The target is a Bet v I/Major latex protein domain-containing protein from Ceratopteris richardii.

Target sequence: MALSMTVAIELKVPAEILWETIKTPEIVPKVMPDYVAACEFIEGDGSAGSLRLMKFGPAAAHFVTFSKERIEMVDDAAQKLAYSVIEGELLNHFKSYRVFLEVAKAEDQNGCVVNWALEYEPVDPNMPPPEISKEGAVGTFKAIEAYLLASSLQG

Starting nanobody, numbered sequentially along the chain: QVQLVESGGGSVQAGGSLRLSCAASGSISSLYAMAWFRQAPGKGREGVAVIDYKKNYADAVKGRFTISQDNAKNTLYLQMNSLKPEDTAMYYCAAIPKEGLYLGFAGFSKLNYWGQGTQVTVSS

This is the structural model for those sequences.
């Protein structure tokens, strides 16, 4: 059976702004170029069934080169997205790896909460929960937050 | 608590060889992979070699560097042959949770154990 882990990530940017930003995968290499060199759809337009290719940068170490990710669901009204990794070195350690995202409004309306969830099956049943996945998610969204806050100061 | 201590760095002329060692204090869980990273001045830390169920190397060092491990002595090695000036860097031993090796953030994690580094300088 698949295992899961979650984290709620509080950000100081409006939910709708964050949602539209993260639907464009090119944001990731823009805010984290040392870790992600490129991220783009190679099949489809970002709707369910689309395939995106992530190429890793020099800080990701030369042990990992790419990840291909299938978009499984995009719900603009609920601001929910799901994808699975279908190809890449990640699958040396995971039989399955699926990410779920929801961007929810924060109570103060100027912020949001990203509800990140990972559903996974490890190759080794004794593998501990993959905390590095959670660290990567938090780091990525915090970098996007910083980018968006810096952009709003220009106005 | 694991401590990693590198040794074997130094200065060598291009074409020369060095062997780095990394001694671990205590037992390292089988859920960790052992790796070498390096950092040149003004650059980010980059992966060089990892030993897991097999050995993997950065393209820049394939065929020249060999990672190996002596579990009885709790020691990790990096044999560096045909050294080039671009190999000049601080070299770090690391223990990285296996689940993180291929997540792109392996060098970033707070769960990693790092040595303090050993300097390798290759002159032309």

All structures and binding outcomes here are computed, not measured.

## Trial 1: CDR1 and CDR3

Q: Good or bad for predicted binding: L31I+L111W?

A: Bad. Neither the starting nanobody nor the variant settles into a reliable pose, so contacts cannot explain the drop. The start remains the parent sequence.

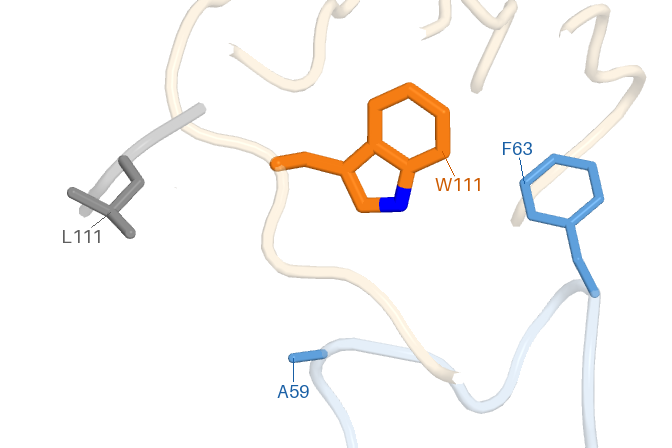
L111W near target A59 and F63, with the old binder overlaid on the new pose (old side chain gray, new orange, target blue). Dashes in these pictures mark polar contacts in a single prediction; a bond that most other predictions lack is treated as absent in the text.

## Trial 2: CDR3

Q: Is P97V predicted to make the nanobody a weaker binder?

A: Yes, weaker. Replacing proline frees the backbone, but with both poses uncertain, the cause is unknown. P97 stays.

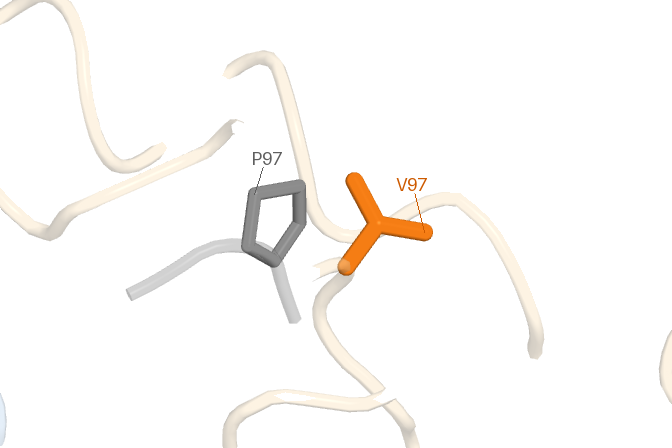
P97V, with the old binder overlaid on the new pose and no target residue close enough to draw.

## Trial 3: CDR3

Q: Would swapping in E99M be a predicted upgrade?

A: No, more of a wash. Trading a negative charge for a flexible, nonpolar side chain leaves the pose unresolved. E99 stays.

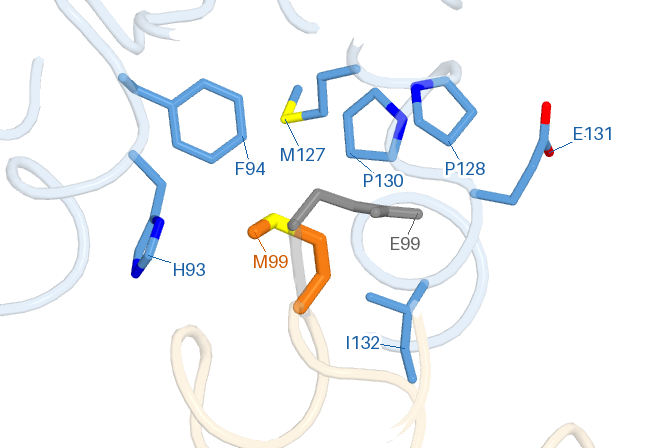
E99M near target F94, M127, P128 and P130.

## Trial 4: CDR3

Q: Is E99F predicted to enhance affinity, reduce it or be neutral?

A: Reduce it. A rigid ring may be harder to accommodate than methionine, though no dependable pose supports that guess. The parent sequence stands.

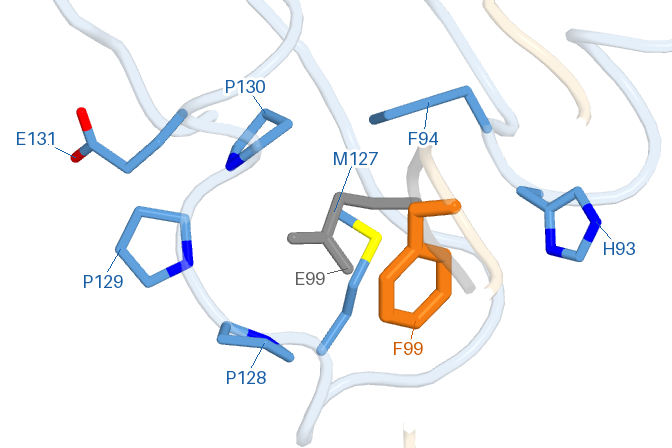
E99F near target F94, M127, P128 and P130.

## Trial 5: CDR2 and CDR3

Q: Good or bad for modelled binding: V50I+L101W?

A: Bad. Both hydrophobic side chains grow, yet the pose stays uncertain and neither can be singled out. Both mutations are dropped.

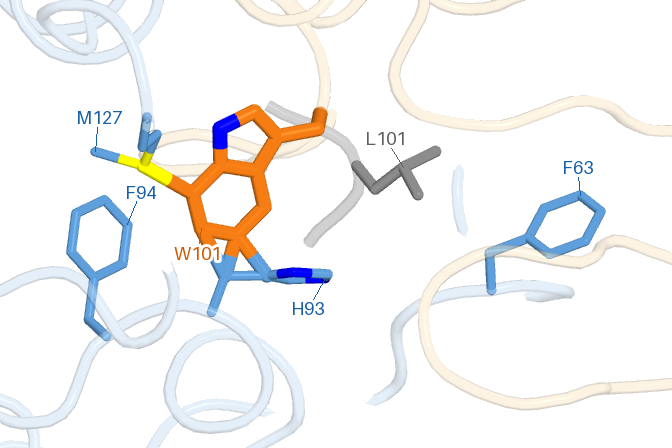
L101W near target F63, H93, F94 and M127.

## Trial 6: CDR1

Q: Is L31E expected to weaken binding?

A: No, predicted binding is about unchanged. With no trustworthy pose, this says little about whether the position tolerates charge. L31 stays.

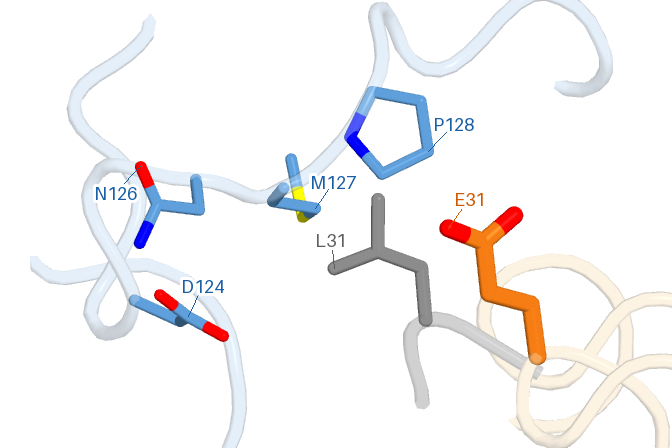
L31E near target D124, N126, M127 and P128.

## Trial 7: CDR3

Q: Suppose G104L goes in. Is that a predicted upgrade?

A: Yes, a large one. A credible pose appears, with the new leucine against target M32 and Y35. Glycine has no side chain and is very flexible, so leucine may both cover this hydrophobic patch and steady the loop. This variant becomes the parent sequence.

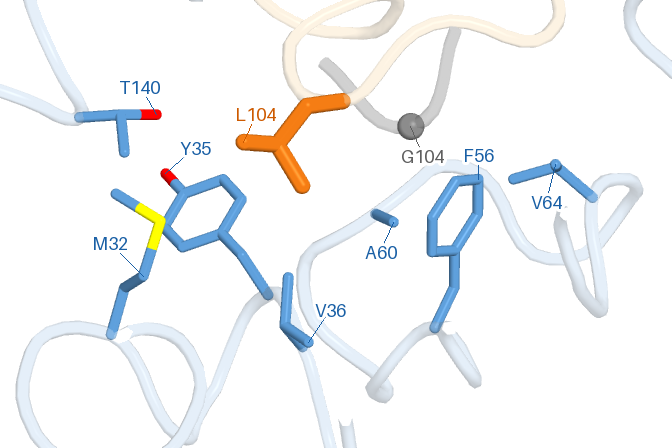
G104L near target M32, Y35, V36 and F56.

## Trial 8: CDR3

Q: How does L101E classify for predicted affinity: enhancing, reducing or neutral?

A: Strongly reducing. Binder L101 only grazes target A61 and H93, yet glutamate here leaves no reliable pose. The leucine may help shape the loop, or the charge may be poorly accommodated. L101 stays.

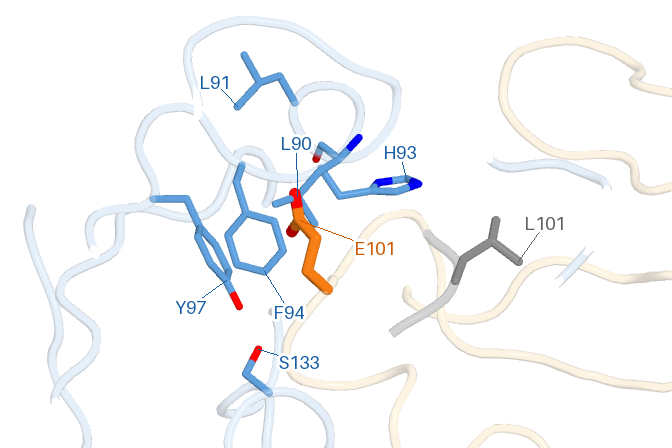
L101E overlaid on the earlier pose, near target L90, H93, F94 and Y97.

## Trial 9: CDR3

Q: Good or bad for computed binding: L104A?

A: Neither. Alanine touches target F56 instead of M32 and Y35, and binder Y102 loses target L90. Since a methyl group does about as well as leucine, the earlier gain may owe more to replacing glycine than to bulk. The parent sequence keeps L104.

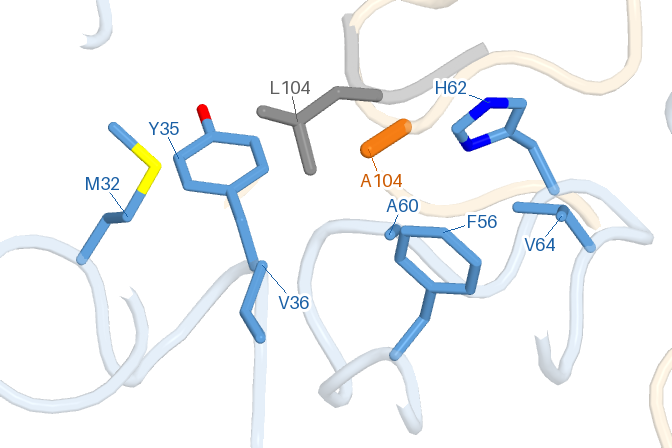
L104A near target M32, Y35, V36 and F56.

## Trial 10: CDR3

Q: Does E99S make this a weaker binder in the predictions?

A: Yes, much weaker. Binder E99 lies along target M127, P128 and P130, and with serine the pose becomes uncertain. In this parent sequence, glutamate's longer carbon chain may supply needed contact with that nonpolar loop. The mutation is set aside.

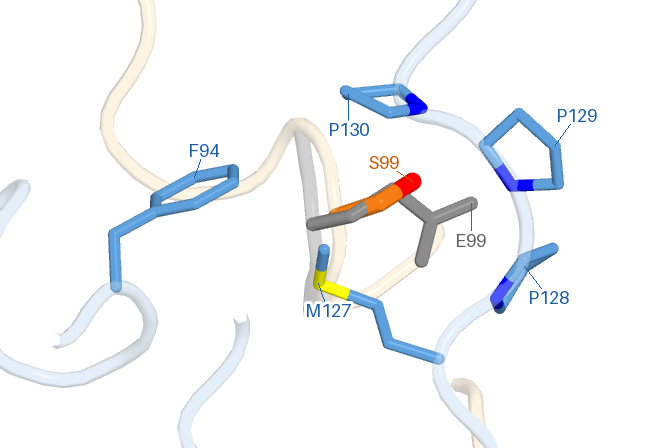
E99S near target F94, M127, P128 and P130.

## Trial 11: CDR2

Q: Would swapping in V50Y+A58L be a predicted upgrade?

A: No, a large downgrade. Binder V50 rests against target F63, which binder A58 just brushes. Enlarging both leaves no reliable pose, perhaps by crowding that ring, though either mutation could be responsible. Neither is kept.

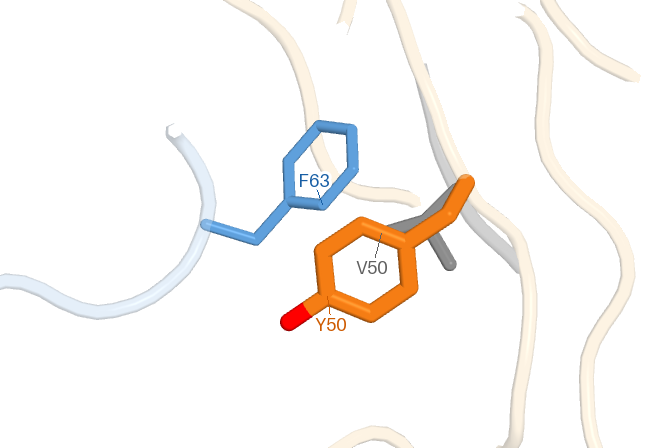
V50Y overlaid on the earlier pose, near target F63.

## Trial 12: CDR3

Q: Is G107I predicted to enhance affinity, reduce it or be neutral?

A: Enhance it. The glycine has no consistent target contact, whereas isoleucine meets target H62. It plausibly adds nonpolar surface against the histidine ring while restraining the loop. G107I joins G104L in the parent sequence.

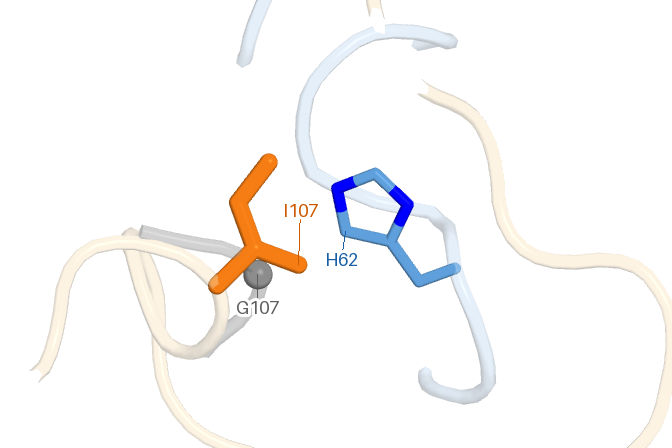
G107I near target H62.

## Trial 13: CDR3

Q: Good or bad for predicted binding: L101F+F105D?

A: Very bad. Binder L101 now skims target F63, and binder F105 sits against target M32, Y35 and G136. The variant has no dependable pose. Aspartate would be costly to bury on that largely nonpolar patch, but L101F could also be to blame. Both are dropped.

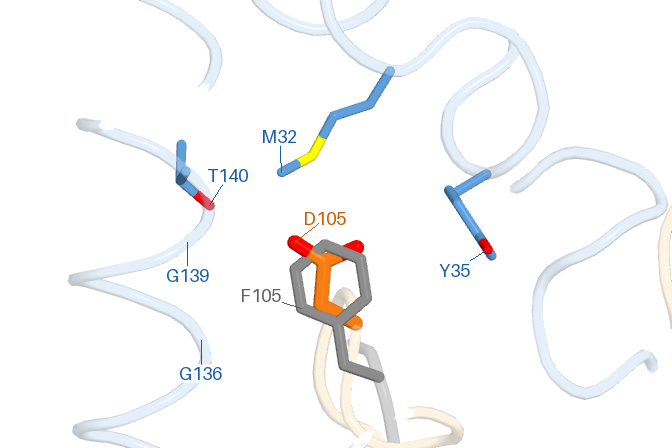
F105D near target M32, Y35 and G136.

## Trial 14: CDR2 and CDR3

Q: Is Y53S+E99D expected to weaken binding?

A: Yes, greatly. Serine gives up the tyrosine's contact with target N92. Aspartate meets target F94, P130 and I132, where glutamate met M127, P128 and P130.

The pose shifts: binder A58 gains target H62 and binder P97 gains target I132, but binder F105 loses target Y35. Lost aromatic packing and a charge among hydrophobic residues may both hurt. Neither mutation is kept.

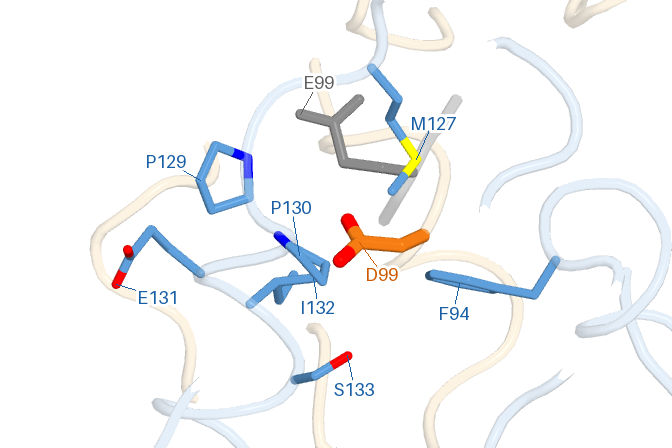
E99D near target F94, M127, P130 and I132.

## Trial 15: CDR3

Q: Suppose L101I goes in. Is that a predicted upgrade?

A: No, a large downgrade. Isoleucine contacts target F63 more fully than leucine does, and binder L31 gains target N126 and P128. Binder Y102 loses target L90, but that also happens with L104A at little cost, so contacts explain the drop poorly. Branching next to the backbone may distort the loop. L101 stays.

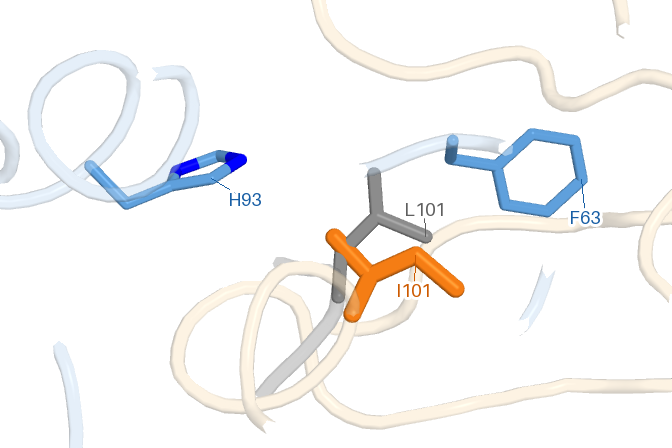
L101I near target F63 and H93.

## Trial 16: CDR2 and CDR3

Q: How does Y53L+E99S classify for predicted affinity: enhancing, reducing or neutral?

A: Enhancing. Leucine keeps the tyrosine's contact with target N92 and adds H93. Serine retains target M127, gives up P130 and hydrogen-bonds to the backbone of P128. Binder L31 gains target N126 and M127, and binder K98 also reaches M127.

The short serine may let this target loop come closer. E99S fares badly alone in trial 10, so its value appears to depend on context, perhaps L53 or I107. Neither mutation earns separate credit, and both enter the parent sequence.

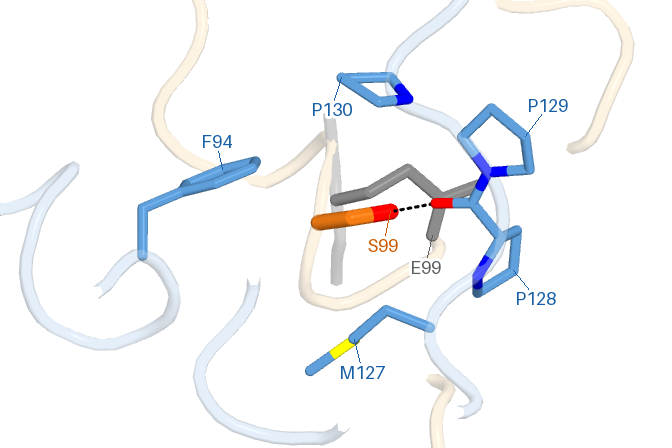
E99S near target F94, M127, P128 and P130.

## Trial 17: CDR2

Q: Good or bad for modelled binding: D52G?

A: Very bad. Binder D52 both hydrogen-bonds to target H93 and packs against it, and with glycine no reliable pose remains. Losing that polar anchor, and perhaps loosening CDR2, is the likely cause. D52 stays.

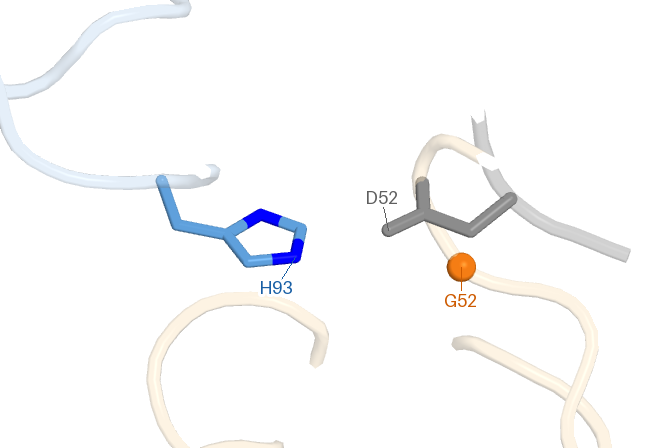
D52G near target H93.

## What the target wants

The best design comes from trial 16 and carries Y53L+E99S+G104L+G107I. It has a confidently modelled interface and is predicted to bind far better than the start.

Final sequence: QVQLVESGGGSVQAGGSLRLSCAASGSISSLYAMAWFRQAPGKGREGVAVIDLKKNYADAVKGRFTISQDNAKNTLYLQMNSLKPEDTAMYYCAAIPKSGLYLLFAIFSKLNYWGQGTQVTVSS

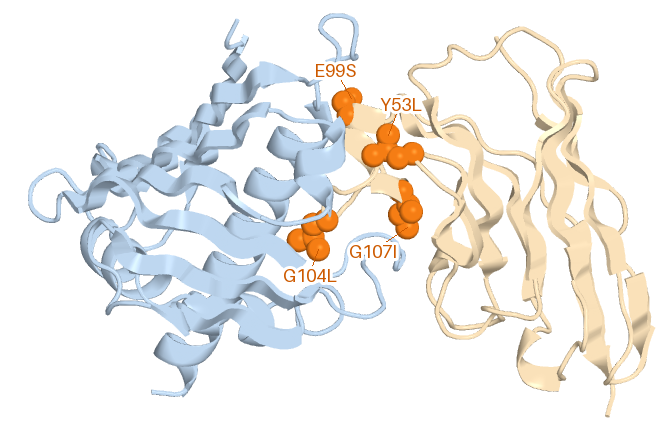
The final complex, with the target pale blue, the binder pale orange and the mutated side chains as orange spheres.

The predictions favor a hydrophobic CDR3 core. Binder Y102 spans target F63, V64, E89, L90, N92 and H93, while binder L103 meets target L90, Y97 and I132. Binder L104, F105 and F108 gather around target Y35. Leucine or alanine serves at binder position 104, and isoleucine beats glycine at 107, although its contact with target H62 is not evident in the final complex.

Around that core, they favor binder D52 hydrogen-bonding to target H93, and L53 paired with S99, which joins binder L31 and K98 along the target's M127 loop. Binder A35, F37 and V50 surround target F63. Further hydrogen bonds link binder S109 to target E131, and the backbones of binder G47 and target A61.

The predictions disfavor removing binder D52, replacing L101 even with isoleucine, enlarging positions 50 and 58 together, and the pairs L101F+F105D and Y53S+E99D. They support serine at 99 only in the company of L53 and I107.